User: The target is regulatory protein RecX from Thermotogaceae.

Target sequence: MDEQMFEKALERAKRLLKYRLRSKWELKIRLLEAGFDEAIVEKVIQELEKKGIINDEKFAKLFADHMLNVEGYGPFRIKMKLKELKVDEATVEKAIDEVLRENDVLQIMKRILNLHRVDKSKAREYLFRRGFTPDLLELLDTEVGGADE

Starting minibinder: MSFEEQRRANFERARRLLRAIIARKPELAEEAREALEELEEEMGKGPGFPSPSEEDYRRLEALLR

The two are predicted to dock like this:
């Protein structure tokens, strides 16, 4: 039991979080890259998670919101990236569901198409490649159809 | 203001804050240089890697106070 190494790893972790929000896995990787033993790193991660200092639920929500609203990517791309960051699937699904509920996704898709001057005939393909799913792409049909219902 | 332009601006804003910390907070300079190196590495990873967010700016701005 190396208490001195634990305290050094904990201090390094707090410094990494001082400058940005990070997923649990990302923090773990940064600590391993800094040369700390895996056993010590796991203890640090567990301690920070217990104290609520790191929280993949909060990370996933902020990540998904940023990807949708700032980066202009849809749920499929967001899910793939959060999976690469080793965020738990249930947490990913919850975050995406919340972000989609909190935003007017049709307006976001229209903004993307307008900003990139995407021809109407290519709109679905373009948005699909940005990660918008078929059910979301159907929202474009209600706009184009102009039906009074 | 394209999403690509907003992304670039986000990285530049974080870079400016980190450089300010390096210049004005000697006790933090080494840490902030490490954070700056990480930021520049992330810029090179391309659009699939998230640019800095408002939460990140709040953290950096707090260090300058």
């Amino acid at each position: 039991m190396d208490e001195q190494m634990f305290e050094k790893a904990l201090e390094r972790a707090k410094r990494l979080l001082k400058y940005r929000l990070r997923s649990k896995w990302e923090l773990k990787i940064r600590l391993l890259e800094a040369g700390f033993d895996e056993a010590i790193v796991e203890k640090v991660i567990q301690e920070l998670e217990k104290k609520g200092i790191i929280n993949d639920e909060k990370f996933a929500k902020l990540f998904a919101d940023h990807m949708l609203n700032v980066e202009g990517y849809g749920p499929f791309r967001i899910k793939m990236k959060l999976k690469e960051l080793k965020v738990d699937e249930a947490t990913v699904e919850k975050a995406i569901d919340e972000v989609l509920r909190e935003n007017d996704v049709l307006q976001i898709m229209k903004r993307i198409l307008n900003l990139h001057r995407v021809d109407k005939s290519k709109a679905r393909e373009y948005l699909f490649r940005r990660g918008f799913t078929p059910d979301l792409l159907e929202l474009l049909d209600t706009e184009v159809g102009g039906a009074d219902e | 203001m394209s999403f690509e332009e907003q992304r670039r601006a986000n990285f530049e804003r974080a870079r400016r804050l980190l450089r300010a910390i390096i210049a004005r907070k000697p006790e933090l300079a080494e840490e902030a240089r490490e954070a700056l190196e990480e930021l520049e590495e992330e810029m090179g990873k391309g659009p699939g890697f998230p640019s800095p967010s408002e939460e990140d700016y709040r953290r950096l701005e707090a260090l300058l106070r």

Expert: Every structure and outcome here is a computed prediction, with nothing measured in a lab.

User: The first mutant changes binder Phe3 to Ser, Ala32 to Gln and Glu41 to Gln. Phe3, in helix 1, rests on target Val70, Glu71, Gly72, Ile112 and Leu115. In helix 2, Ala32 meets target Tyr19, while Glu41 has no lasting contact. What happens to binding?

Expert: Predicted binding falls sharply, and no reliable pose emerges. Lost hydrophobic contact or crowding at Tyr19 could be responsible. The starting design remains the baseline, which changes only when a mutant improves on it.

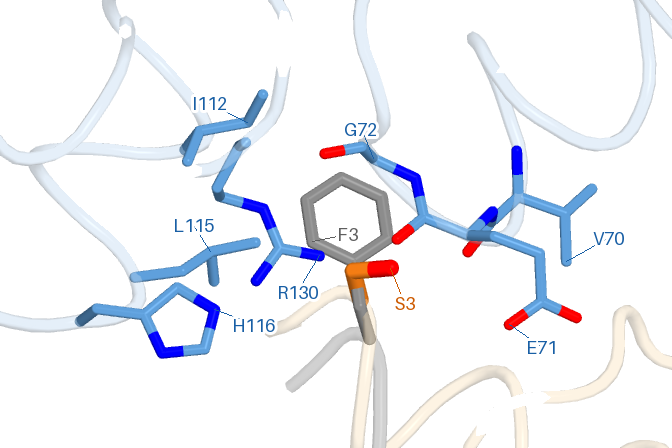
Phe3 to Ser, overlaid on the earlier pose near target Val70, Ile112 and Leu115, with the old side chain gray, the new orange and target residues blue. Dashes in these pictures mark polar contacts in a single prediction; a bond that most other predictions lack is treated as absent in the text.

User: Would Ala20 to Glu, Ala23 to Glu and Glu42 to Met hurt the binder's grip? Neither helix 1 alanine steadily touches RecX; Glu42, in helix 2, pairs with target Arg20 but lies near target Glu26.

Expert: No, the predicted grip improves, and all three enter the baseline. Met42 grazes Arg20, binder Gly48 gains a backbone hydrogen bond to target Lys81, and binder Glu31 loses its salt bridge to target Lys18. Less repulsion from Glu26 may help, though no substitution is isolated.

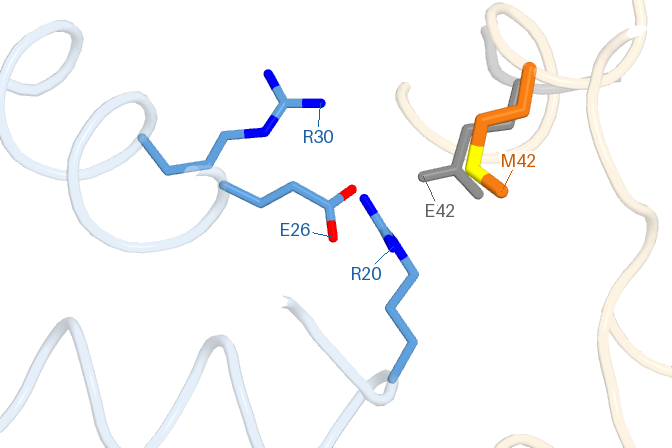
Glu42 to Met, with target Arg20, Glu26 and Arg30.

User: Binder Ala32 now just brushes target Tyr19. With Ala32 to Met, is the complex more or less stable?

Expert: Much less stable in the prediction, with no dependable pose. There is probably too little room for methionine beside the ring.

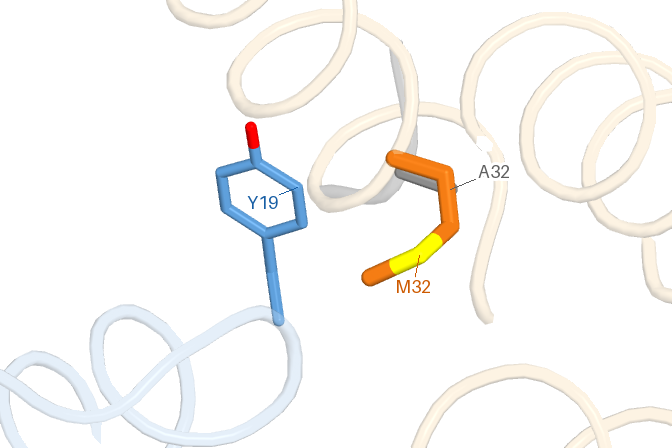
Ala32 to Met, with target Tyr19.

User: Binder Leu60, in helix 3, also lies against Tyr19. How does Leu60 to Gln affect binding?

Expert: Computed binding drops steeply, leaving the placement uncertain. A polar amide likely makes a poor replacement for leucine against the aromatic ring.

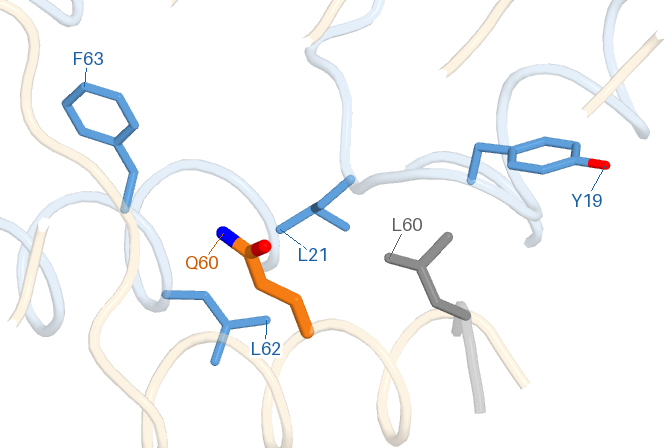
Leu60 to Gln, overlaid on the earlier pose near target Tyr19 and Leu21.

User: Would Ser51 to His with Leu63 to Tyr hurt the grip? Binder Ser51, in a loop, hydrogen-bonds to target His66 and Glu71; Leu63, in helix 3, touches target Lys18 and Tyr19.

Expert: Yes, predicted binding is far weaker, without a convincing pose. Either larger side chain might disrupt a close fit.

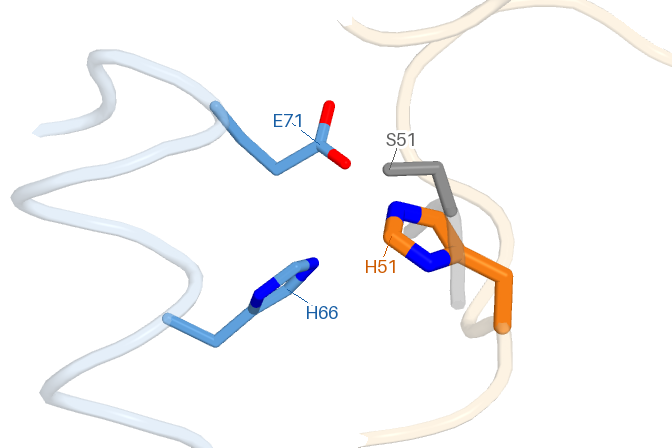
Ser51 to His, overlaid on the earlier pose near target His66 and Glu71.

User: Binder Glu31, in helix 2, salt-bridges target Arg15 and touches Tyr19. Does Glu31 to Arg make the complex more or less stable?

Expert: The modelled complex is far less stable and has no clear arrangement. Reversing the charge probably turns attraction to Arg15 into repulsion.

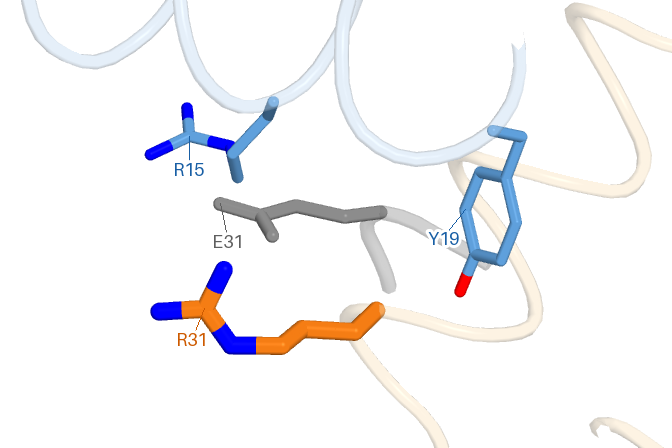
Glu31 to Arg, with target Arg15 and Tyr19.

User: What do Phe3 to Arg and Ser51 to Glu do to binding? Binder Phe3 covers the patch around target Ile112, and Ser51 bonds to target His66 and Glu71.

Expert: Expected binding decreases greatly, and no pose is trustworthy. Arginine may suit the hydrophobic patch poorly, and glutamate may repel Glu71, but their effects cannot be separated.

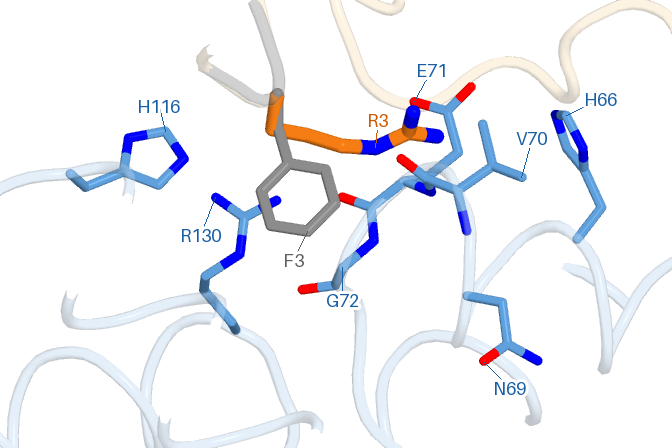
Phe3 to Arg, overlaid on the earlier pose near target Val70, Glu71 and His116.

User: Would Ser2 to Gly, Ala35 to Ile and Leu60 to Ser loosen the grip? Binder Ser2 skims target His116, while Ala35, in helix 2, and Leu60 both contact target Tyr19.

Expert: Yes, the predicted grip is much weaker, with the pose unresolved. A polar residue again replaces Leu60, which could suffice, though the other substitutions may contribute.

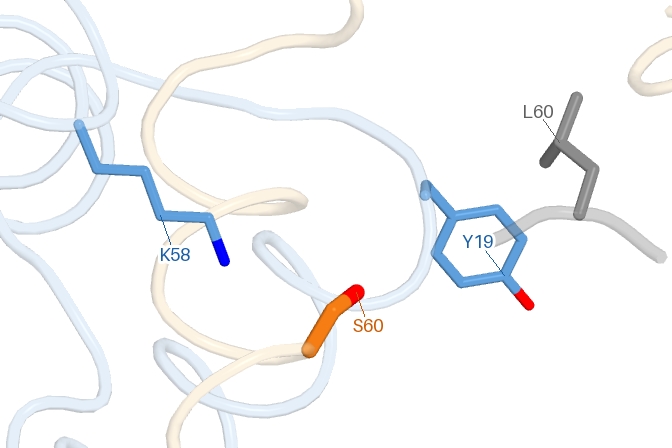
Leu60 to Ser, overlaid on the earlier pose near target Tyr19 and Lys58.

User: Binder Arg7, in helix 1, forms a salt bridge with target Glu71. Is the complex more or less stable with Arg7 to Glu?

Expert: Far less stable, as modelled. Glu7 sits near Glu71, so repulsion likely replaces attraction. Binder Pro50 also loses contact with target Met67.

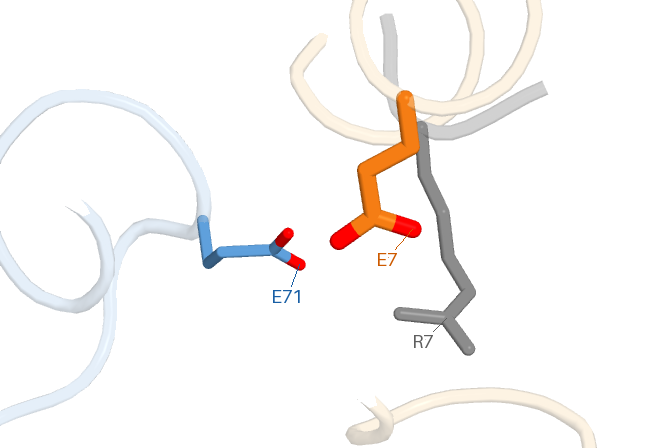
Arg7 to Glu, with target Glu71.

User: What is the effect of Ser51 to Lys with Arg59 to Tyr? Binder Ser51 bonds to target His66 and Glu71; Arg59, in helix 3, hydrogen-bonds to the backbone of target Leu17 and lies along Arg20 and Leu21.

Expert: Predicted affinity falls a long way, and the binder finds no definite position. Disrupted hydrogen bonds at either site could explain it.

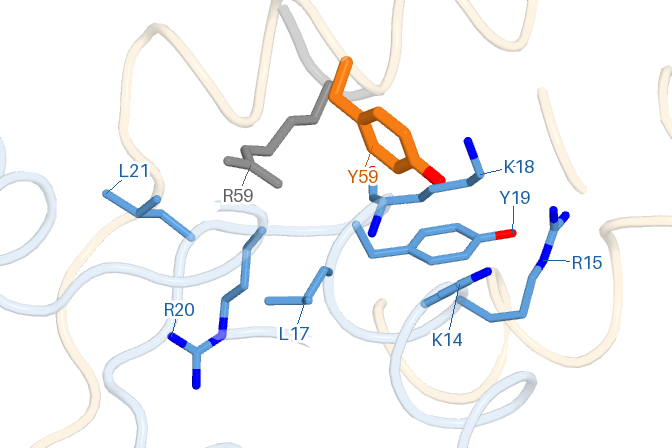
Arg59 to Tyr, overlaid on the earlier pose near target Leu17, Arg20 and Leu21.

User: Binder Met43, in helix 2, makes no consistent target contact. Would Met43 to Glu hurt the grip?

Expert: No, computed binding improves, and Glu43 joins the baseline. It makes no steady contact either, although binder Phe3 now reaches target Arg130. The contacts do not clearly explain the gain.

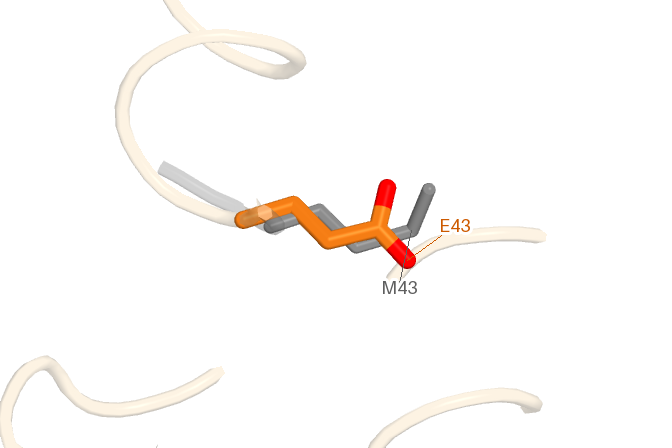
Met43 to Glu, with no target residue close enough to draw.

User: Do Glu31 to Gln and Glu55 to Phe raise or lower the complex's stability? Binder Glu31 pairs with target Arg15 and hydrogen-bonds to Tyr19; Glu55, in helix 3, touches target Leu21.

Expert: Predicted stability is much lower. Gln31 still touches both partners but loses the salt bridge and hydrogen bond, while Phe55 adds contact with target Leu62. The lost bonds plausibly matter, though Phe55 may share the blame.

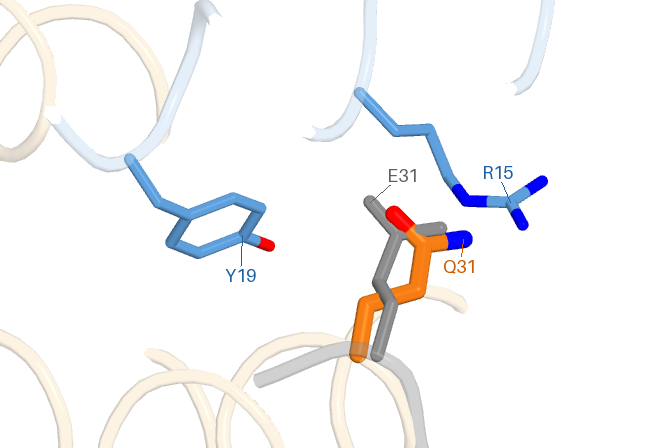
Glu31 to Gln, with target Arg15 and Tyr19.

User: In the binder's loop, how do Gly48 to Asp and Ser51 to His affect binding? Gly48 has a backbone hydrogen bond to target Lys81, as Ser51 does to target His66 and Glu71.

Expert: Modelled binding decreases sharply. Asp48 keeps its bond and adds a salt bridge to target Arg77. His51 still hydrogen-bonds to Glu71 but loses both backbone bonds, suggesting that a larger residue unseats the loop, though Asp48 could also contribute.

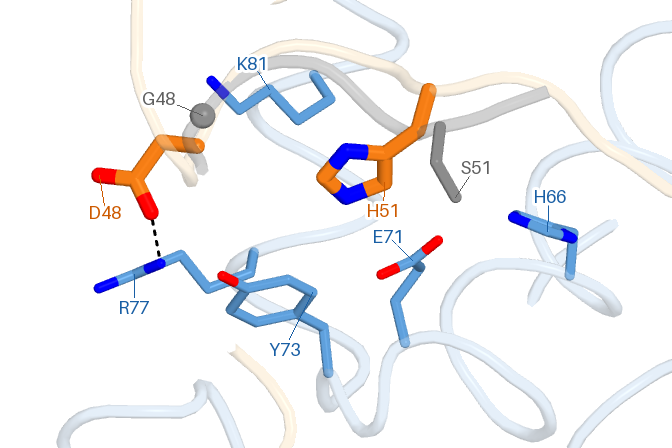
Ser51 to His and Gly48 to Asp, with target His66, Glu71, Arg77 and Lys81.

User: Would Phe3 to Gln, Ala35 to Phe and Ser53 to Gln hurt the binder's grip? The old residues touch the target's Ile112 patch, Tyr19 and His66, respectively.

Expert: Yes, binding is expected to weaken. Gln3 retains only target His116, Phe35 touches target Tyr19 and Arg20, and Gln53 stays on His66. Uncovering the hydrophobic patch is one likely cost.

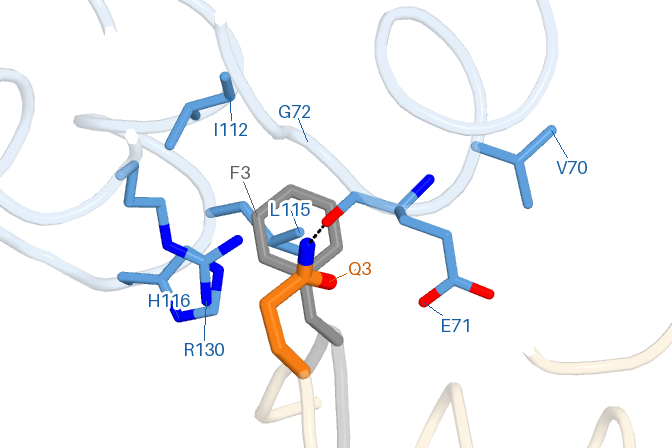
Phe3 to Gln, with target Ile112, Leu115 and His116.

User: With Phe3 to Leu and Tyr57 to Phe, is the complex more or less stable? Binder Phe3 contacts target Glu71, Gly72, Ile112, Leu115, His116 and Arg130; Tyr57, in helix 3, has no regular target partner.

Expert: More stable, by prediction, so both enter the baseline. Leu3 keeps all those contacts except Gly72 and Arg130, and Phe57 gains none. Leucine seems sufficient for the patch, but either substitution could supply the improvement.

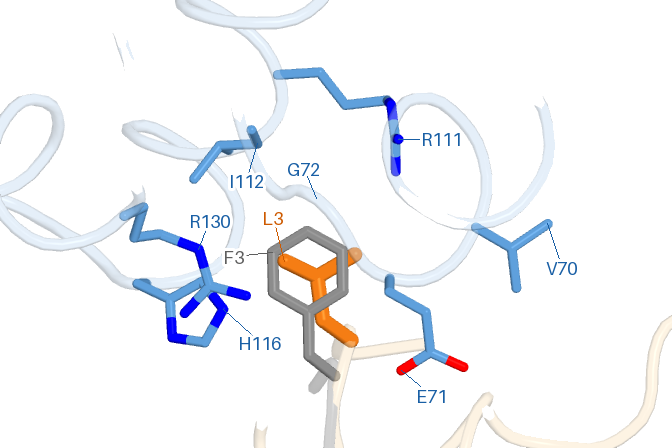
Phe3 to Leu, with target Glu71, Ile112 and His116.

User: Binder Ala35 sits against target Tyr19. What does Ala35 to Ile do alone?

Expert: Predicted binding strength decreases. Ile35 still touches Tyr19, and binder Arg59 now does too. The contacts give no clear cause, though extra bulk may fit less well.

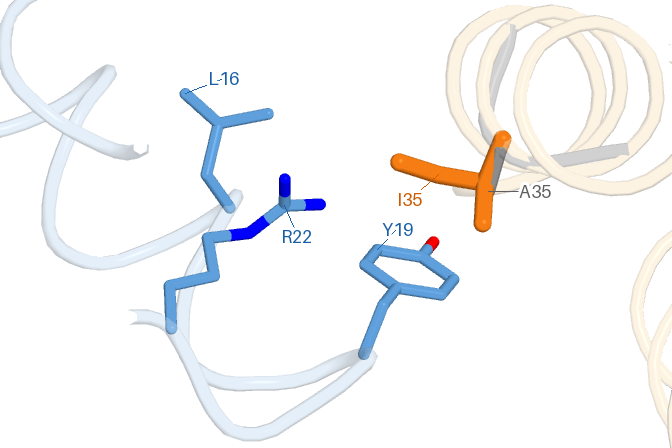
Ala35 to Ile, with target Leu16, Tyr19 and Arg22.

User: Binder Glu38, in helix 2, salt-bridges target Arg20, Arg22 and Arg30. Would Glu38 to Arg hurt the grip?

Expert: Yes, computed binding weakens severely, and no credible pose remains. The three arginines probably repel another positive charge.

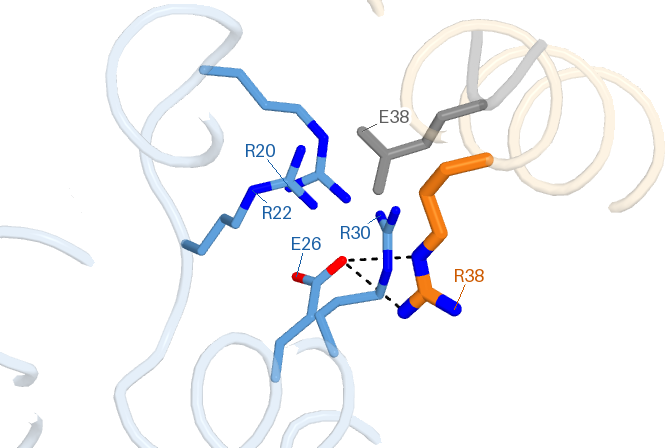
Glu38 to Arg, with target Arg20, Arg22, Glu26 and Arg30.

User: Binder Asp56, in helix 3, touches target Arg20 and hydrogen-bonds to the backbone of Leu21. Does Asp56 to Phe leave the complex more or less stable?

Expert: Much less stable in the model. Phe56 contacts target Tyr19 instead, and binder Glu31 loses its hydrogen bond to that tyrosine. Phenylalanine's side chain cannot make the Leu21 bond, a likely reason for the drop.

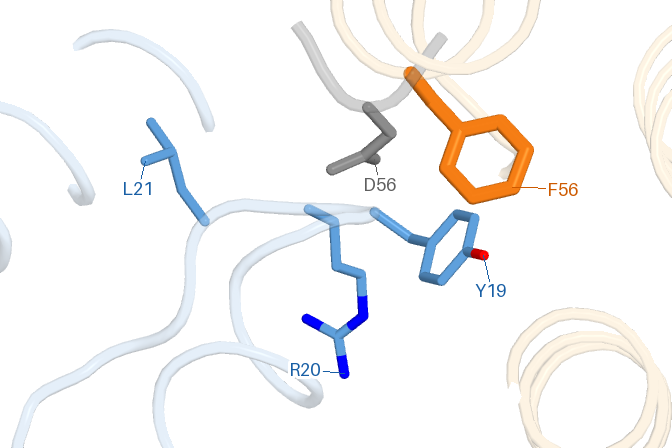
Asp56 to Phe, with target Tyr19, Arg20 and Leu21.

User: Which design is best overall?

Expert: The one carrying Phe3 to Leu, Ala20 to Glu, Ala23 to Glu, Glu42 to Met, Met43 to Glu and Tyr57 to Phe. It is predicted to bind far better than the start, with a confidently modelled interface.

Final sequence: MSLEEQRRANFERARRLLREIIERKPELAEEAREALEELEEMEGKGPGFPSPSEEDFRRLEALLR

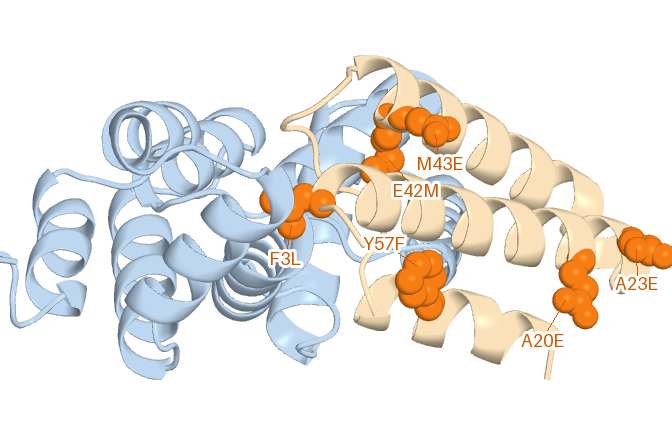
The final complex, with the target pale blue, the binder pale orange and side chains that differ from the start as orange spheres.

User: What does this target want from a binder?

Expert: The predictions favor a nonpolar surround for target Tyr19, with small alanines at binder positions 32 and 35 and leucine at 60, alongside Leu18 and Leu63. They also favor a hydrophobic residue at binder position 3, against target Ile112 and Leu115.

Matched charges fare best: binder Glu31 with target Arg15, binder Glu38 with the target's Arg20, Arg22 and Arg30, and binder Arg7 with target Glu71. Binder Asp56, Arg59 and Ser51 supply hydrogen bonds worth keeping, though the evidence for the last two comes from combined substitutions.

The predictions argue against reversing those charges, enlarging positions 32, 35, 51 or 56, and making positions 3 or 60 polar.